The binder covers a surface of helix and loop, lined with both nonpolar and charged side chains, on a DUF2958 domain-containing protein from Verrucomicrobiaceae. The sequence shown may be a single domain of that protein. All structures and changes in binding described here are predicted, and none has been measured.

Target sequence: MPLIPEHLRRELVLNYRITDVAPHAEVATPDHRPEVRLFTPNANAVWLLTELNPDTNVAFGLGDLGVGSPELGYIDLDELEALAAVEGFEIEVDLEFDTMRRLSEWAERARVAGRIEDW

Starting design, a 65-residue minibinder: QERPWFSYSEFRRAIARRLRRIYPDISDAGVDSLLSRLFGGDDSDETFAEYFRMFRRRARRRERR

Computed backbone of the complex, before any changes:
Amino acid sequence: MPLIPEHLRRELVLNYRITDVAPHAEVATPDHRPEVRLFTPNANAVWLLTELNPDTNVAFGLGDLGVGSPELGYIDLDELEALAAVEGFEIEVDLEFDTMRRLSEWAERARVAGRIEDW
Amino acid sequence: QERPWFSYSEFRRAIARRLRRIYPDISDAGVDSLLSRLFGGDDSDETFAEYFRMFRRRARRRERR
């Protein structure tokens, strides 16, 4: 069962393509709003995703594994989905997540707080 | 119906809205340049149809933000 619903996956892929073409249009690297929030209901991990490379299934976003070090980076969704299939380790998509804040704003707030916080 | 193929202008407006969210001061010419680069490749028609279907979210679903 795919972790990310099709309609949210398409938002991430569009953002990826916008990032891919930005240098050729001589605009700045885009600072996307996260479109997807993944979380562990029984642990302290959160991922805010902005982009997804559809050829590799590698996403980009802000990850927080609950160890005080939220970081921007790439997230391999094949590996994350494999982890979500492990009994007792649940990863869920937040279907109500909707933010007007850019990923850089989320990252700065998380850096200061030491964790991804809702705002 | 006519929405999937007739909808290129609607799709362009939806993508343009996304681009202006990313770049609040972008010009109309800048938006057109990005749209041309996004959809000028060999797989533009299938990519266009996929994105259009995704971005025609029903209006009443969540327009609070």

Round 1 compares R37K, in the binder's second helix, with the starting design, and the prediction is a tie. The exchange keeps the positive charge. Neither version settles into a reliable pose on the target, so there are no contacts to compare, and the mutation is dropped.

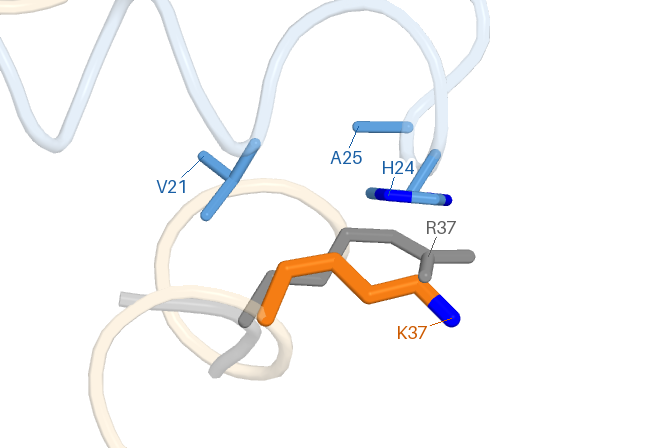
R37K near target Val21, His24 and Ala25, with the old side chain gray, the new one orange and target residues blue. Only one of the repeated predictions is pictured each time, with dashes for its possible hydrogen bonds; a bond that most other predictions lack is treated as absent in the text.

In round 2, the variant with R57Q and R65Y is predicted to bind about as favorably as the starting design. Removing positive charges from the third helix and the C-terminus leaves the binder's placement uncertain. Neither mutation is kept.

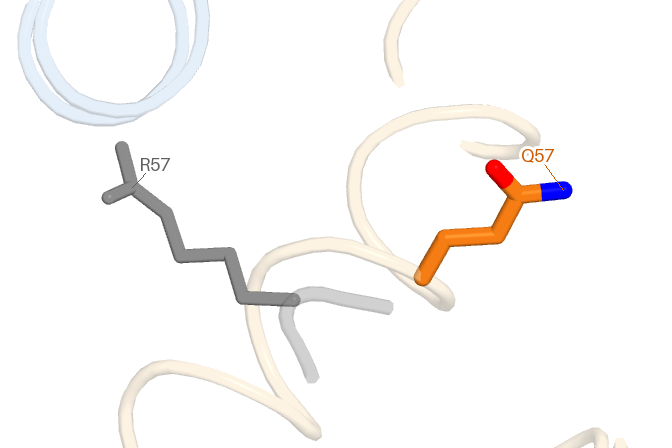
R57Q, with the old binder laid onto the new pose and no target residue near enough to draw.

Round 3 combines R18Y and G30Q, and the predicted interaction is greatly strengthened. A defined pose now appears. Tyr18, in the first helix, only grazes target Asn15, Ile18 and His32. Gln30, in the second, hydrogen-bonds to the backbone of target Glu26 and lies against Val27, which glycine has no side chain to do. This round cannot divide the credit, and both mutations are carried forward.

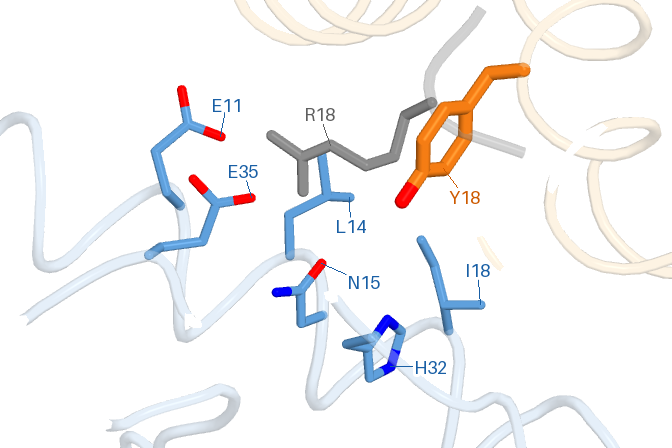
R18Y with target Glu11, Leu14, Asn15, Ile18, His32 and Glu35.

In round 4, Y23W has a favorable predicted effect on binding. Tyr23, in the loop after the first helix, rests on target Val27, Ala28 and Pro30 and hydrogen-bonds to the Ala28 backbone. Tryptophan keeps that bond and also reaches target Ile18 and Ala22. Its larger ring probably covers this nonpolar patch more fully, and it is retained.

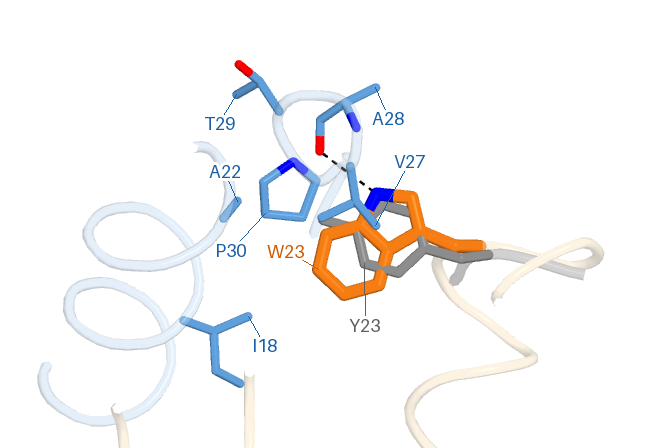
Y23W with target Ile18, Ala22, Val27, Ala28, Thr29 and Pro30.

Round 5 sets R37L with F55E against the best design so far, and the prediction strongly favors the existing design. Leu37 keeps the arginine's contacts with target Val21 and His24 and adds Ala25. In the third helix, Phe55 packs against target Leu14 and Ile18, whereas Glu55 finds no stable partner. The pose shifts, and binder Leu34 and Met54 lose nonpolar contacts. A charge facing a hydrophobic surface is the likelier cause, although neither mutation is tested alone. Both are discarded.

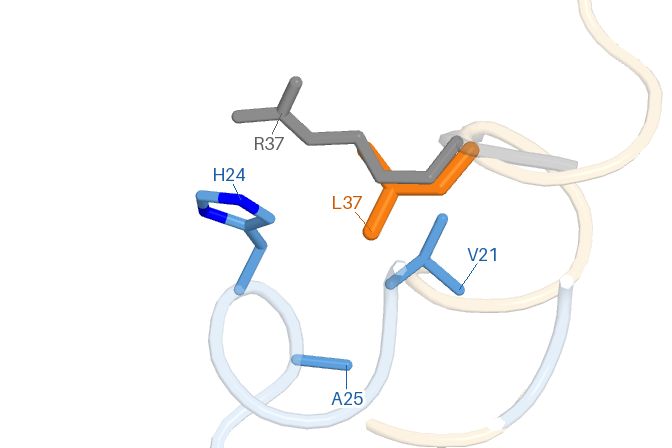
R37L with target Val21, His24 and Ala25.

In round 6, the Q30M variant is modelled to bind far less favorably than the best design so far. Gln30 touches target Ala25 and Val27 while hydrogen-bonding to the Glu26 backbone. Methionine is similar in length but cannot donate that bond, and the binder no longer has a dependable pose. The amide appears to be an anchor, so Gln30 stays.

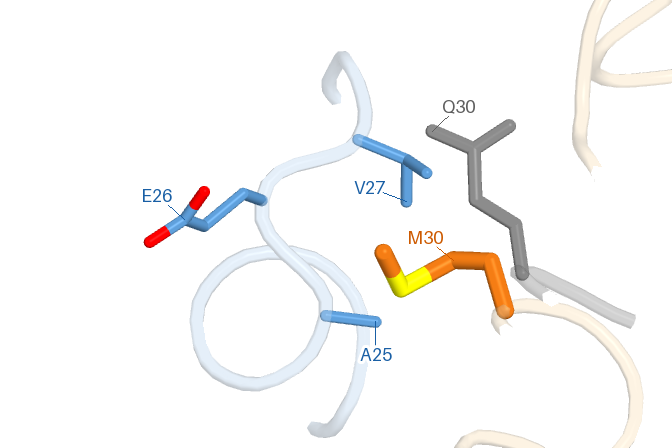
Q30M with target Ala25, Glu26 and Val27.

With I22R in round 7, the predicted interaction is greatly weakened. Ile22, in the first helix, sits against target Pro30, and with arginine the pose becomes uncertain. A long, charged side chain probably fits this nonpolar contact poorly, especially with target Arg33 and Arg102 nearby. Ile22 is kept.

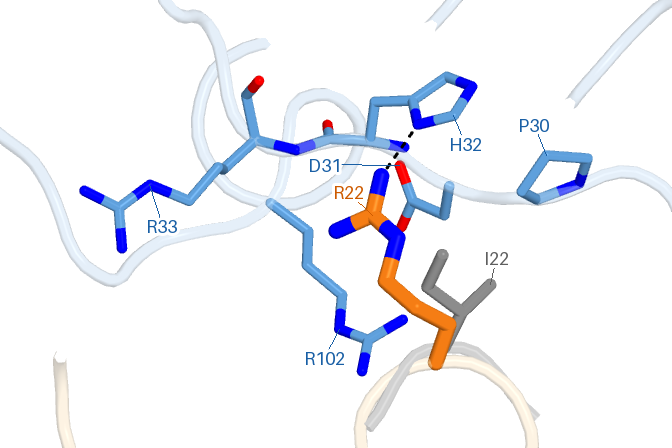
I22R with target Pro30, Asp31, His32, Arg33 and Arg102.

In round 8, the computed effect of E63R on binding is unfavorable. Glu63, in the C-terminal tail, forms salt bridges with target Arg33 and Arg102, while Arg63 holds no lasting contact. The tail rearranges: binder Arg62 loses its backbone hydrogen bond to Arg33, and Arg61 and Arg64 turn to target Asp98. These new contacts apparently do not make up for the lost bridges, and the mutation is dropped.

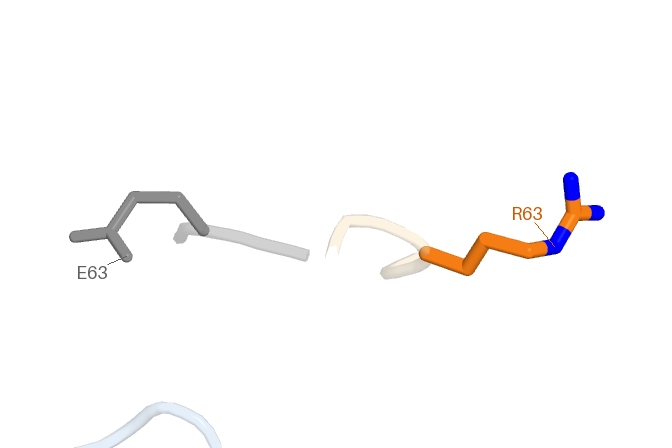
E63R, with the old binder laid onto the new pose and no target residue within drawing range.

Round 9 compares R21K with the best design so far, and the predicted advantage goes to the variant. Both residues, in the first helix, make a backbone hydrogen bond with target Arg102. Arg21 also brings its positive charge close to target Arg33, which the shorter lysine avoids here. Reduced repulsion is a plausible explanation, and Lys21 is carried forward.

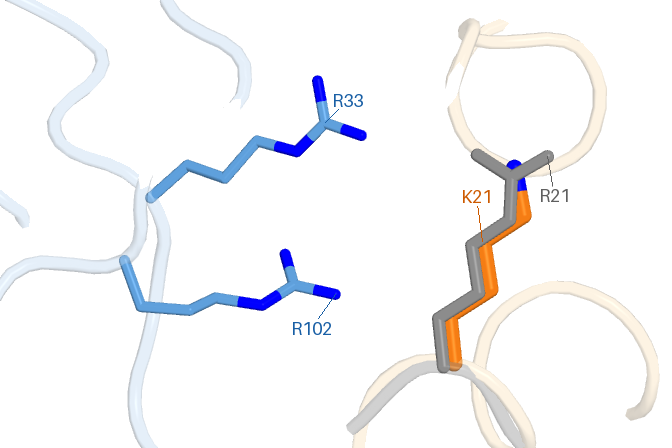
R21K with target Arg33 and Arg102.

In round 10, the variant with Y18R and V31L is predicted to bind much less favorably than the best design so far. Position 31, in the second helix, has no persistent target contact as either residue. Arg18 replaces the tyrosine's light touch with salt bridges to target Glu11 and Glu35, a hydrogen bond to Asn15 and packing against Leu14. However, the pose shifts, binder Leu38 and Tyr51 lose hydrogen bonds to target Arg17, and binder Glu50 loses its salt bridge to Arg10. Neither mutation is kept.

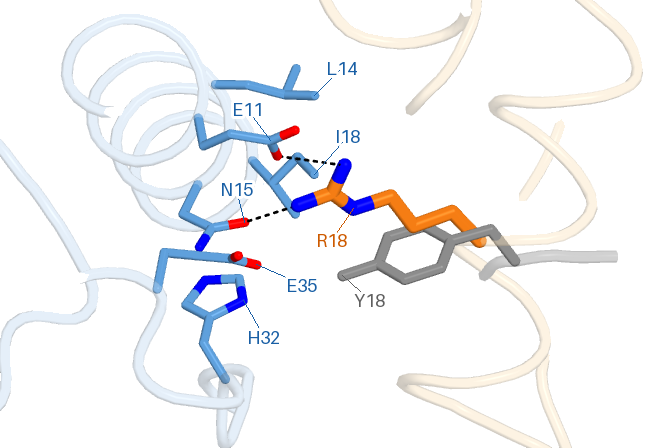
Y18R from round 10, with target Glu11, Leu14, Asn15, Ile18, His32 and Glu35.

Round 11 pairs Y18R with T47A, and the modelled interaction is greatly weakened. Neither threonine nor alanine at position 47, in the third helix, steadily engages the target. Arg18 makes the same contacts as before, and the pose again moves, separating binder Glu50 from target Arg10 and breaking the bond between binder Leu38 and target Arg17. Suspicion falls on the shared mutation, and this pair is also discarded.

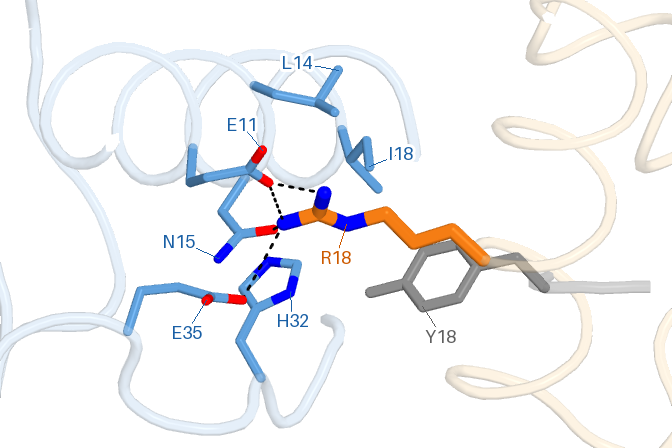
Y18R from round 11, with target Glu11, Leu14, Asn15, Ile18, His32 and Glu35.

In round 12, the predicted effect of W23M with R61Y is strongly unfavorable. Met23 still touches target Val27 and Pro30, but loses Ile18, Ala22 and Ala28, including the backbone hydrogen bond. In the tail, Tyr61 escapes the arginine's like-charge contact with target Arg33 but gives up a salt bridge to Glu35, moving to Asp98 and Met100. Binder Lys21 and Arg62 also lose their backbone hydrogen bonds to the target. Either mutation could contribute, and neither is retained.

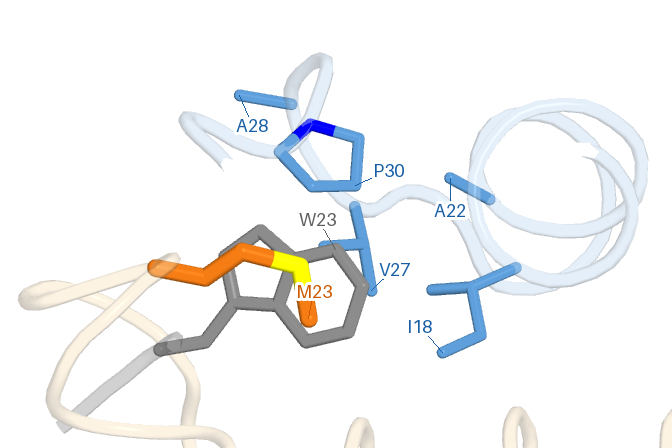
W23M with target Ile18, Ala22, Val27, Ala28 and Pro30.

Round 13 tests Y18R alone, and the prediction heavily favors the best design so far. Arg18 again bridges target Glu11 and Glu35, but binder Arg57 and Arg58 lose bonds to Glu11, and Phe55 leaves target Ile18. The added arginine may compete with the third helix for the same glutamate. This mutation could by itself account for rounds 10 and 11, leaving the effects of V31L and T47A unknown. Tyr18 stays, despite its sparse contacts.

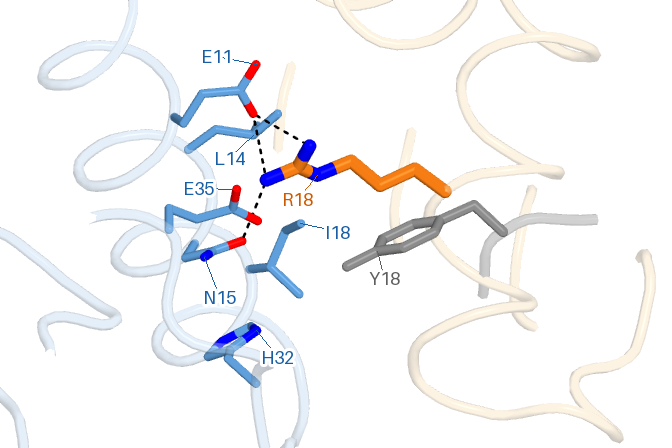
Y18R alone, with target Glu11, Leu14, Asn15, Ile18, His32 and Glu35.

In round 14, the M54A variant is computed to bind less favorably than the best design so far. Met54, in the third helix, lies across target Arg10, Glu11 and Leu14, whereas alanine only brushes the last two. The lost packing probably outweighs a new hydrogen bond from binder Ser33 to the target His24 backbone. Met54 remains.

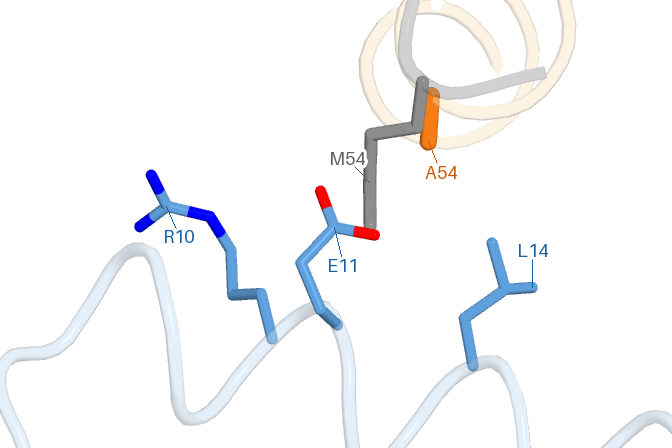
M54A with target Arg10, Glu11 and Leu14.

With E63V in round 15, the predicted interaction is weakened. Valine rests against target Met100 but cannot pair with Arg33 or Arg102, and binder Arg62 again loses its backbone hydrogen bond. Since both a positive and a neutral replacement fall short, the negative charge itself seems to matter, and Glu63 is kept.

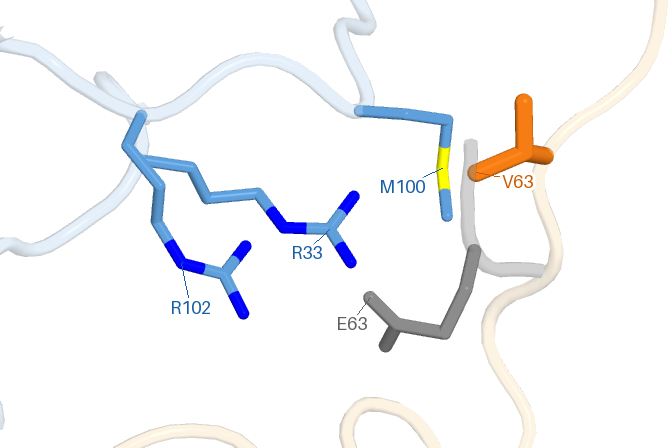
E63V with target Arg33, Met100 and Arg102.

In round 16, W23Y has an unfavorable predicted effect on binding. Tyrosine preserves the contacts with target Val27, Ala28 and Pro30, including the hydrogen bond, but no longer reaches Ile18 or Ala22. This mirrors round 4 and supports a need for the larger ring, so Trp23 stays.

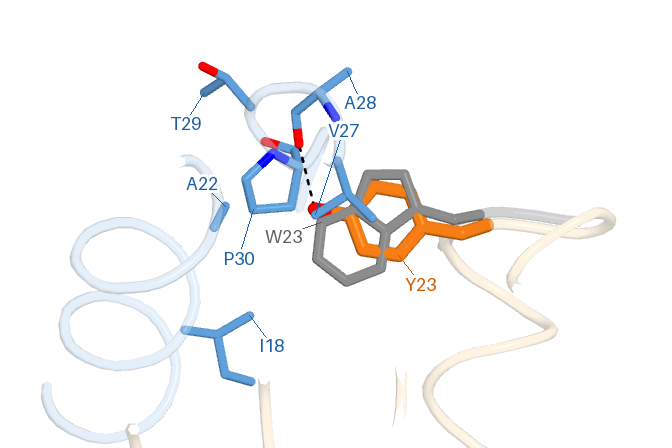
W23Y with target Ile18, Ala22, Val27, Ala28, Thr29 and Pro30.

The best design overall comes from round 9 and carries R18Y, R21K, Y23W and G30Q. It is predicted to bind far better than the starting design, with a well-defined interface.

Final sequence: QERPWFSYSEFRRAIARYLRKIWPDISDAQVDSLLSRLFGGDDSDETFAEYFRMFRRRARRRERR

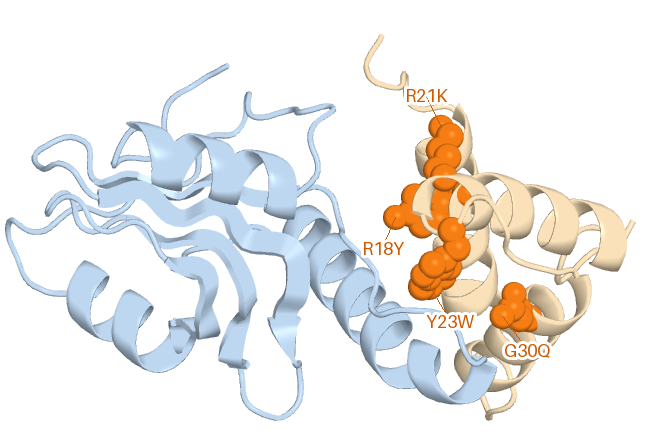
The final complex, with the target pale blue, the binder pale orange and side chains that differ from the start as orange spheres.

Against this target, the predictions favor broad nonpolar packing secured by hydrogen bonds to the target backbone. At binder position 23 they favor tryptophan, spanning target Ile18, Ala22 and the loop from Val27 to Pro30, with nonpolar Ile22 beside it. At position 30 they favor glutamine, whose amide reaches the Glu26 backbone. Met54 and Phe55 cover target Leu14, although the evidence for Phe55 comes from a double mutation. Leu34 and Leu38 extend the packing over target Val21 but are untested.

Around this core, the predictions favor an acidic residue at binder position 63, between target Arg33 and Arg102, and lysine over arginine at position 21. Binder Glu50 pairs with target Arg10, and Arg57 and Arg58 with Glu11. The changes to avoid are smaller side chains at positions 23 and 54, loss of the amide at 30 or the acid at 63, arginine at 22 and probably a charge at 55. Position 18 is better left as tyrosine, since the salt bridges that arginine makes there come with lost contacts elsewhere and much weaker predicted binding.